# Nanobody variants against a Lentisphaeria dTTP/UTP pyrophosphatase

The site on this dTTP/UTP pyrophosphatase from Lentisphaeria posed a mixed chemical problem. Hydrophobic side chains lay among acidic and basic residues and exposed backbone, so a binder had to cover nonpolar surface without leaving polar groups buried and unpaired.

Target sequence: MILASASPRRADLLHRAGFRFEVLPASVEELPAVPGTAPDVALRNAERKADFMAASHPESTVIGADTVVELDGMILGKPADPDDALRILMLLSGKRHNVLTGVCIRNASRNIRIIFTDCTGVWFRPFDIDTAKLYMSRVNVLDKAGAYGIQEQGDMLVERIDGLFSNIVGLPVERVAESLRLIGEEPEESPHTNEKESAHE

Starting nanobody: EVQLQASGGGLVQAGGSLRLSCAASRSLTRILQSGWYRQAPGKQRELVASIFKKDNKKYPDSVKGRFAISRDNAENTVYLQMNSLKPEDTAVYYCNTVVFDEGEFWGQGTQVTVSS

Predicted starting complex, target first:
């Protein structure tokens, strides 16, 4: 099985779910971020990544994924600089935004194509500019779509979510695992839902 | 290392009730939210109840008025009271807790079977 993604977060999620796979990143040109197209962009990018890798590995099950952050139809990418990151955080402050992940599971020799988009709603606290600046001093925001990562100081920003947490991290692994089971791709070991955090015991 | 233990499932006739429990192996701090999900064979996992800070709660229309989520922080336990059960409620039920900086934890499923 192949993960067609360079994201270490997606690899970690899939490993914790008990799957074994190779990481073979797909270098494909992503679709433009046209307002109002976030679900389609995420899904089409996921398909392009999976199809690219499936062409050279027709016997393998290939997983492609793409994640976008969207506010009121506007796709929010990685900030260009710290001023842009601050602008993005203040745009999101006190509002609900969507995190969408497109998924494509492909096996060319078996004629398998499973596609779906998963969406998680994320509510931000109505934090002020000083809080946003403090967050930016603690977290590298420039490499993150939407200028934030929920796993890094997320309690400063996030009030609640509606949907899968794993989707915000980068892969709706619960849905991916079910889709893989339906095509006969079983985990080789029990899912690691409580993977060791020995420093806390 | 957090383990969530889901229990309280079983076989019940339509119109009956069940109470599911989800116990955490230790006290958890910085909880964002907890929830209950269900999955019928061949279907996607779906949310059936959420509990947030200040005991704010949400339910989908399919279970609203029949299901009630609650928690007992002293017992590290989240509950799902299921009333007026229907055959359509037959599924494996999973609990979930999201903890800032520790991530997401899932319980093992507990089977609920509602006979007609």
């Amino acid at each position: 099985m192949i993960l067609a993604s360079a994201s270490p977060r997606r690899a970690d999620l899939l490993h914790r779910a008990g799957f074994r796979f190779e990481v073979l990143p797909a270098s494909v040109e992503e679709l433009p971020a046209v307002p109002g197209t976030a679900p389609d962009v995420a899904l089409r990018n996921a398909e392009r990544k999976a199809d690219f890798m499936a062409a050279s590995h027709p016997e393998s099950t290939v997983i492609g994924a793409d994640t976008v952050v969207e506010l009121d139809g506007m796709i929010l990418g990685k900030p260009a600089d710290p001023d842009d990151a601050l602008r993005i955080l203040m745009l999101l402050s006190g509002k609900r935004h969507n995190v969408l992940t497109g998924v494509c599971i492909r096996n060319a020799s078996r004629n398998i194509r499973i596609i779906f988009t998963d969406c998680t709603g994320v509510w931000f606290r109505p934090f002020d500019i000083d809080t946003a600046k403090l967050y930016m001093s603690r977290v590298n925001v420039l490499d993150k779509a939407g200028a934030y990562g929920i796993q890094e100081q997320g309690d400063m920003l996030v009030e609640r979510i509606d949907g899968l947490f794993s989707n915000i991290v980068g892969l709706p692994v619960e849905r991916v695992a079910e889709s893989l089971r339906l095509i006969g791709e079983e985990p080789e070991e029990s899912p690691h839902t409580n993977e060791k955090e020995s420093a806390h015991e | 290392e957090v383990q969530l233990q889901a229990s309280g499932g079983g076989l019940v006739q339509a119109g009956g009730s069940l109470r599911l429990s989800c116990a955490a192996s230790r006290s958890l701090t910085r909880i964002l939210q907890s929830g209950w999900y269900r999955q019928a064979p061949g279907k996607q996992r779906e949310l059936v109840a959420s509990i947030f800070k200040k005991d704010n709660k949400k339910y989908p229309d399919s279970v609203k008025g029949r299901f009630a989520i609650s928690r007992d922080n002293a017992e590290n336990t989240v509950y799902l009271q299921m009333n007026s059960l229907k055959p359509e409620d037959t599924a494996v039920y999973y609990c979930n807790t999201v903890v800032f900086d520790e991530g997401e934890f899932w319980g093992q499923g507990t089977q609920v079977t509602v006979s007609s």

All structures and changes in binding were computed rather than measured experimentally. Residues were numbered sequentially along each chain, not by an antibody scheme. Each variant was made by mutating the best nanobody so far, the incumbent, and was compared with it.

## 1. K53R and N56Q

In CDR2, K53 lay near the like-charged target R125, while N56 had no consistent contact. The double mutant was predicted to bind more tightly and became the incumbent.

R53 formed a hydrogen bond to the backbone of target V158, whereas Q56 found no lasting partner. Arginine's longer reach and additional donors probably explained the gain, although the mutations were not tested separately.

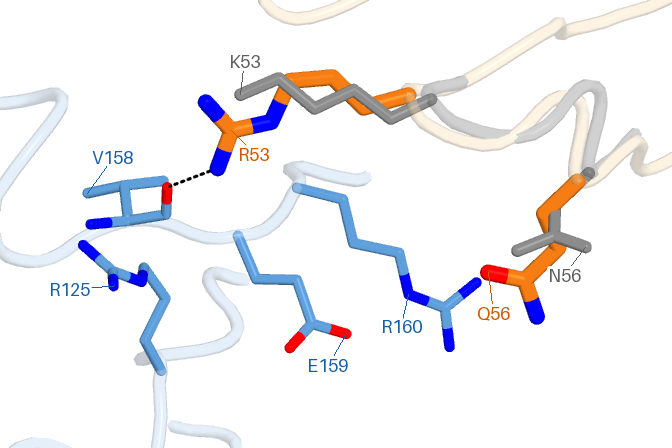
K53R and N56Q near target R125, V158, E159 and R160, with old side chains in gray, new ones in orange and target residues in blue. Dashes in these pictures mark polar contacts in a single prediction; the text goes by what most predictions agree on, which may be fewer bonds.

## 2. V98I

V98 in CDR3 rested against target F165. Predicted affinity was higher with isoleucine, and the mutation was carried forward.

I98 retained that contact and also reached target I161. One extra carbon apparently let it span two hydrophobic residues while keeping valine's branched shape.

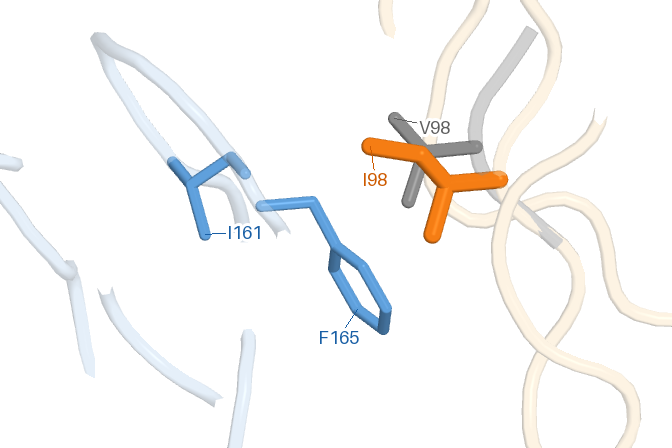
V98I beside target I161 and F165.

## 3. Q33Y and R53G

Q33 in CDR1 lay against target I161 and hydrogen-bonded to its backbone. R53 bonded to the backbone of target V158 and, in this incumbent, formed a salt bridge with target E159. Predicted binding was greatly reduced, and the variant was discarded.

It could not be placed reliably on the target. Removing two backbone-bonding side chains at once was a plausible cause.

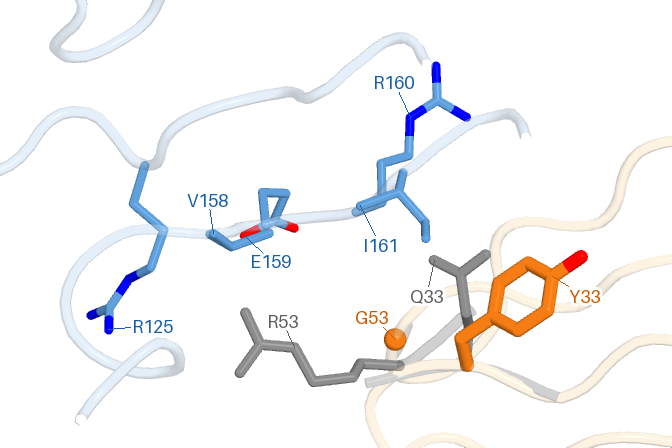
Q33Y and R53G laid onto the incumbent's pose, near target V158, E159 and I161.

## 4. F52Y, F100K and E104K

F52 in CDR2 contacted target R160. In CDR3, F100 covered target G154, D155 and V158, while E104 touched target F165 near the acidic target E174. The variant underperformed badly in silico and was dropped.

No dependable binding geometry emerged. Replacing the F100 ring with a charged group may have been costly, but its effect was not isolated.

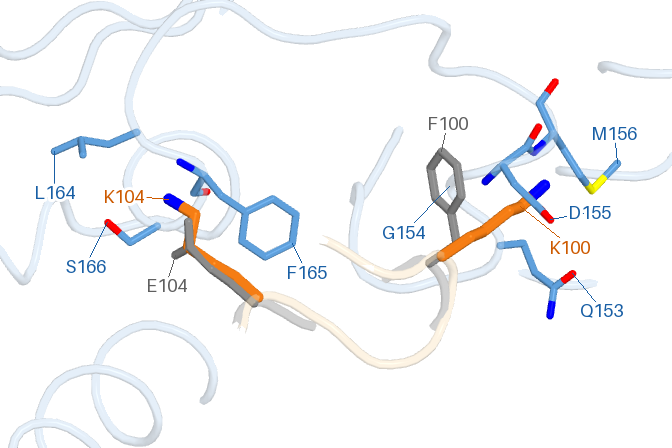
E104K and F100K laid onto the incumbent's pose, near target G154, D155 and F165.

## 5. F52V, I98P and G103R

F52 lay against target R160, I98 spanned target I161 and F165, and G103 in CDR3 grazed target F165. Predicted affinity was far lower, so the incumbent stood.

The modelled complex was too uncertain to interpret. In principle, valine offered less packing surface, while adding proline and removing glycine could each have distorted CDR3.

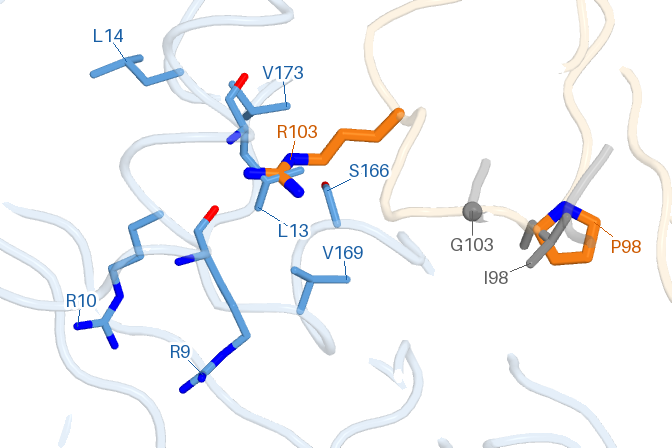
I98P and G103R superimposed on the incumbent's pose, with target R10, L13, S166 and V169.

## 6. Q33Y, R53L and D101N

Q33 and R53 bonded to the target backbone at I161 and V158, with R53 also pairing with target E159. D101 in CDR3 bonded to the backbone of target Q153, near the like-charged target D155. The predicted effect was strongly negative, and nothing was retained.

No reliable pose was found. As in variant 3, both Q33 and R53 had been replaced, suggesting a shared cause and obscuring any effect of D101N.

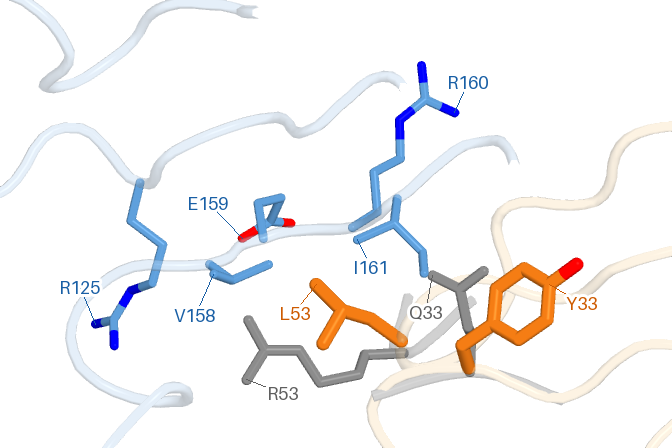
R53L and Q33Y laid onto the incumbent's pose, near target V158, E159 and I161.

## 7. I98M and F100L

I98 contacted target I161 and F165, and F100 covered target G154, D155 and V158. This variant was predicted to bind much more weakly and was rejected.

Its contacts could not be assigned with confidence. Both replacements were nonpolar, which suggested that shape mattered as well as hydrophobicity.

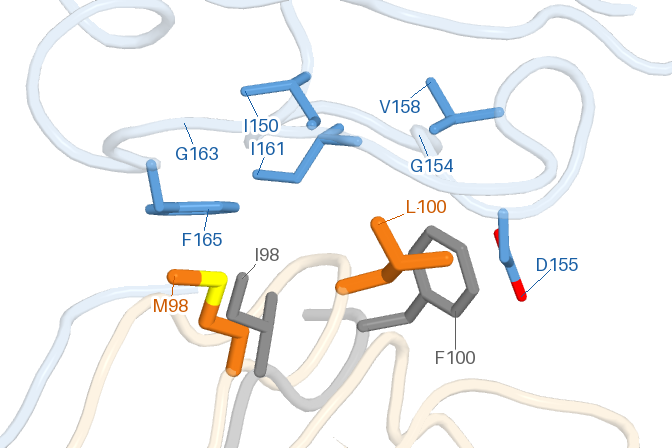
F100L and I98M near target G154, V158, I161 and F165.

## 8. Q33W and Q56Y

Q33 hydrogen-bonded to the backbone of target I161, whereas Q56 only brushed target R160. Predicted binding was sharply reduced, leaving the incumbent in place.

The nanobody's placement became uncertain. Exchanging a flexible amide for a bulky indole at position 33 seemed the likelier cause, since Q56 had been peripheral.

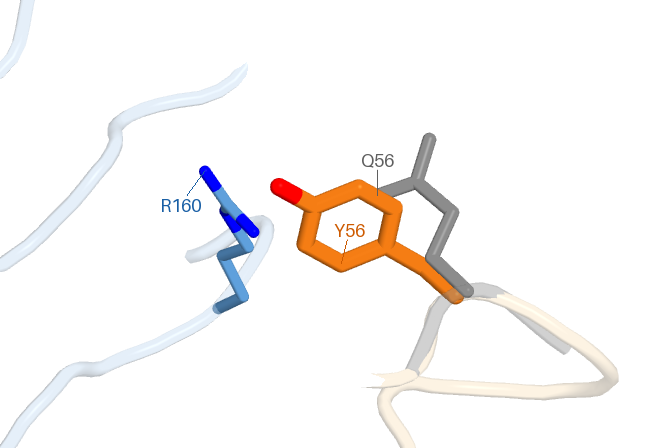
Q56Y superimposed on the incumbent's pose, beside target R160.

## 9. F100I

The F100 ring lay across target G154, D155 and V158. Predicted affinity was lower with isoleucine, so phenylalanine stayed.

I100 kept these contacts and added target I150, while binder L32 gained contact with target R160. The contacts therefore did not explain the loss. A flat ring may have fitted better over the backbone exposed at the target's glycine.

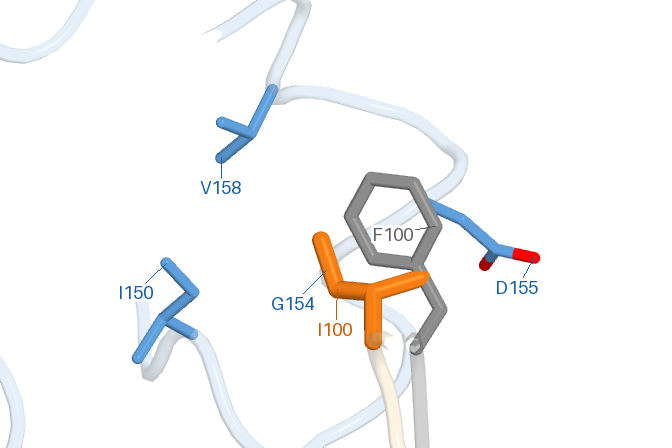
F100I among target I150, G154, D155 and V158.

## 10. D101H

D101 bonded to the backbone of target Q153 but sat near the acidic target D155. Predicted binding was essentially unchanged, and the incumbent was kept.

H101 made only glancing contact with target Q151, Q153 and D155. Relief of repulsion may have offset the lost bond, or the position may simply have contributed little.

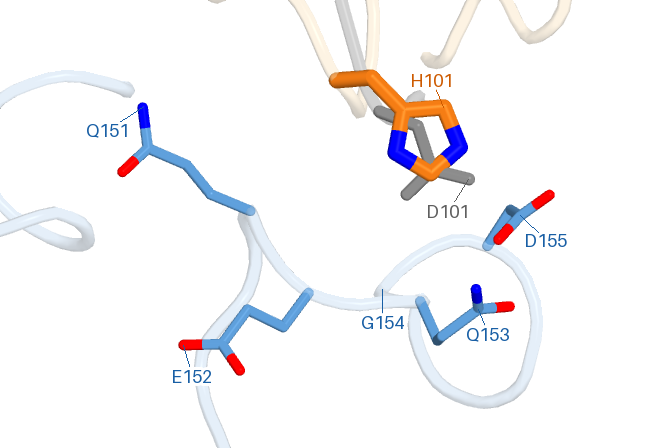
D101H near target Q151, Q153 and D155.

## 11. L32M and F100L

L32 in CDR1 touched target V158, which F100 also contacted along with target G154 and D155. The variant underperformed in silico and was set aside.

In a shifted pose, M32 lay against target E159, R160 and I161, and L100 against target I150, G154 and D155. Neither still packed against target V158, a possible reason for the decline.

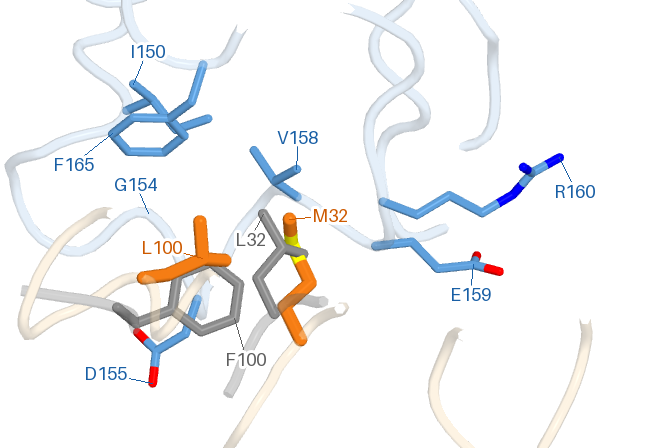
L32M and F100L near target I150, D155, V158 and R160.

## 12. V99N, D101V and E104R

In CDR3, V99 had no consistent contact, D101 bonded to the backbone of target Q153, and E104 touched target F165. The two acids lay near target D155 and E174, respectively. Predicted binding was greatly improved, and all three mutations were carried forward.

The nanobody shifted. R104 hydrogen-bonded to the backbone of target G163, the V101 backbone bonded to target Q151, and N99 grazed target F165. Binder L32 gained target I161, and R53 gained packing and a backbone bond at target D155, while binder K58 lost a salt bridge to target D162. Reduced repulsion and the new fit probably helped, but no single mutation could be credited.

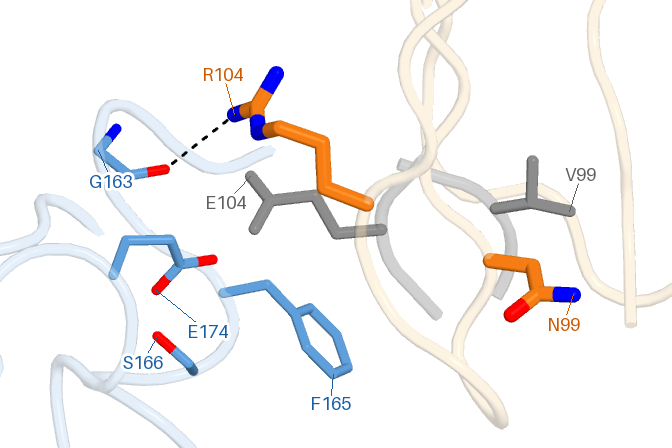
E104R and V99N near target G163, F165, S166 and E174.

## 13. R30D, L32F and R53K

R30 in CDR1 formed a salt bridge with target D155, L32 contacted target V158 and I161, and R53 bonded to the target backbone at D155 and V158. Predicted affinity was much lower, and the variant was discarded.

No trustworthy pose remained. Charge reversal opposite target D155 was an obvious suspect, though crowding at position 32 or loss of the R53 bonds could have contributed.

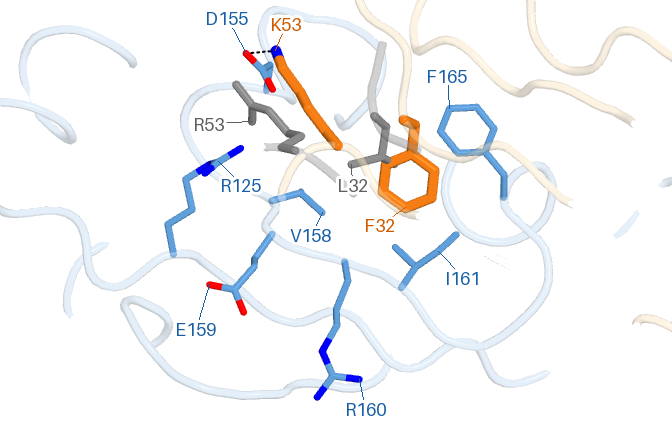
L32F and R53K near target R125, D155, V158 and I161.

## 14. V101D

V101 bonded to target Q151 through its own backbone. Restoring aspartate left predicted binding about the same, and valine was retained.

The pose shifted, and D101 only skimmed target Q151. Together with variant 10, this suggested a tolerant position and pointed to V99N, E104R or both as the main source of the gain in variant 12.

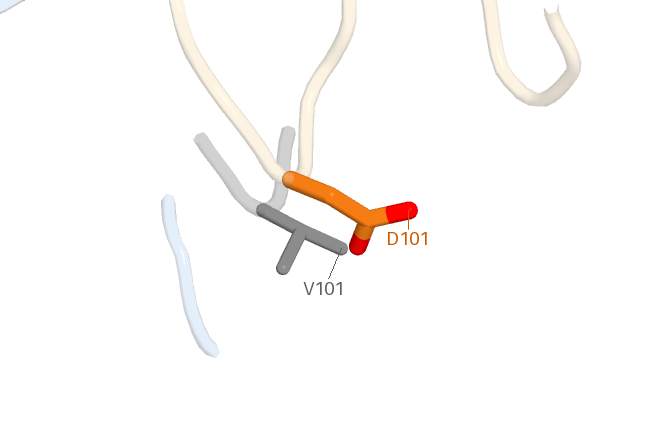
V101D, with no target residue close enough to be drawn.

## 15. Q33D, F52D and N99F

Q33 bonded to the backbone of target I161, F52 rested against target R160, and N99 lightly touched target F165. The predicted effect was large and negative, so the incumbent remained.

The complex was not modelled reliably. Aspartate might have paired with target R160, but any such benefit was apparently outweighed, perhaps by lost aromatic packing and shorter reach at position 33.

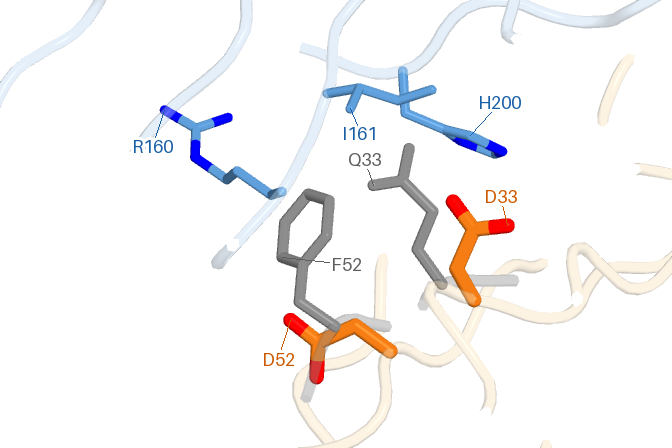
Q33D and F52D with target R160, I161 and H200.

## 16. Q33E, R53L and F100N

Q33 and R53 bonded to the target backbone, while F100 covered target I150, G154, D155 and V158. The variant was predicted to bind far more weakly and was dropped.

Its orientation was unresolved. Glutamate and leucine side chains ordinarily donate no hydrogen bonds, and asparagine offers little nonpolar surface, so each mutation could have contributed.

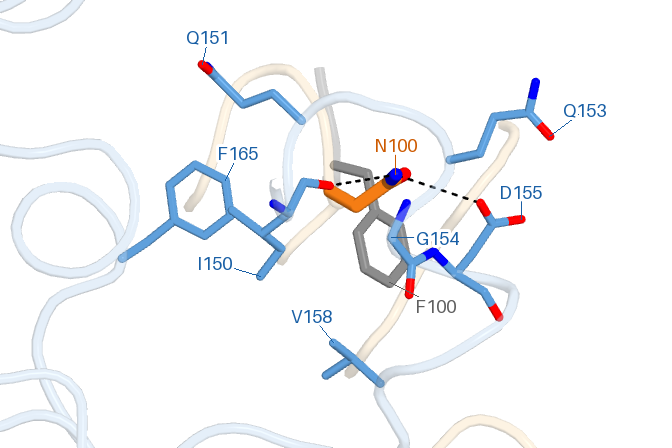
F100N near target I150, G154, D155 and V158.

## 17. L32F and R104L

L32 contacted target V158 and I161, and R104 bonded to the backbone of target G163. The pair underperformed severely in silico and was not adopted.

No credible pose was obtained. Leucine could not replace arginine's side-chain bond, and phenylalanine may have been too bulky at position 32, consistent with variant 13.

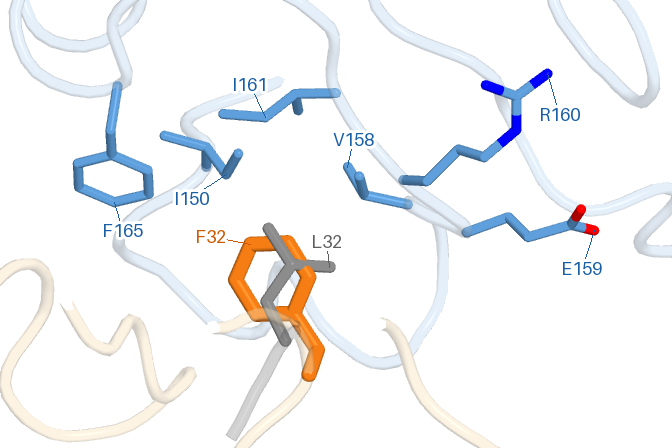
L32F near target V158, I161 and F165.

## The final design and what the predictions favored

The best design was variant 12, carrying K53R, N56Q, V98I, V99N, D101V and E104R. It was predicted to bind far more tightly than the starting nanobody, with moderate confidence in the modelled interface.

Final sequence: EVQLQASGGGLVQAGGSLRLSCAASRSLTRILQSGWYRQAPGKQRELVASIFRKDQKKYPDSVKGRFAISRDNAENTVYLQMNSLKPEDTAVYYCNTINFVEGRFWGQGTQVTVSS

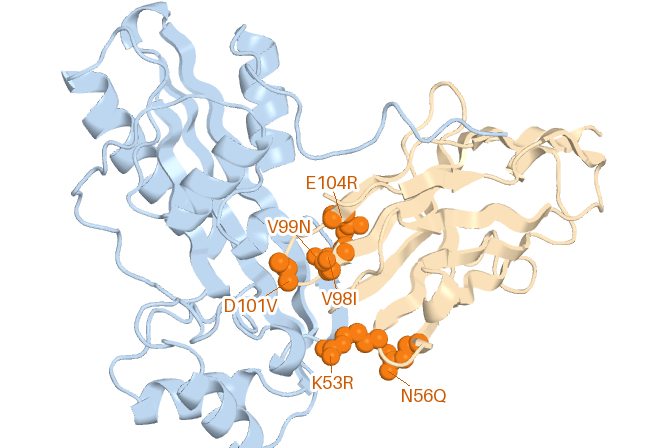
The final complex, with the target in pale blue, the binder in pale orange and side chains that differ from the start as orange spheres.

The predictions favored a closely fitted hydrophobic center: binder L32 against target V158 and I161, a branched I98 across target I161 and F165, and an aromatic F100 over target I150, G154, D155 and V158. Only the preferences at 98 and 100 were supported by single mutations.

Around this center, they favored long hydrogen-bond donors that reached the target backbone: Q33 to target I161, R53 to target D155 and V158, and R104 to target G163. Binder R30 paired with target D155, and F52 lay against target R160. These preferences were less certain because they came from combined mutations. Position 101 tolerated aspartate, histidine or valine.

On this evidence, the changes to avoid were replacing the F100 ring, even with another hydrophobic group, and probably also placing aromatic or acidic residues at 33, a ring at 32, or an acid at 30 or 104.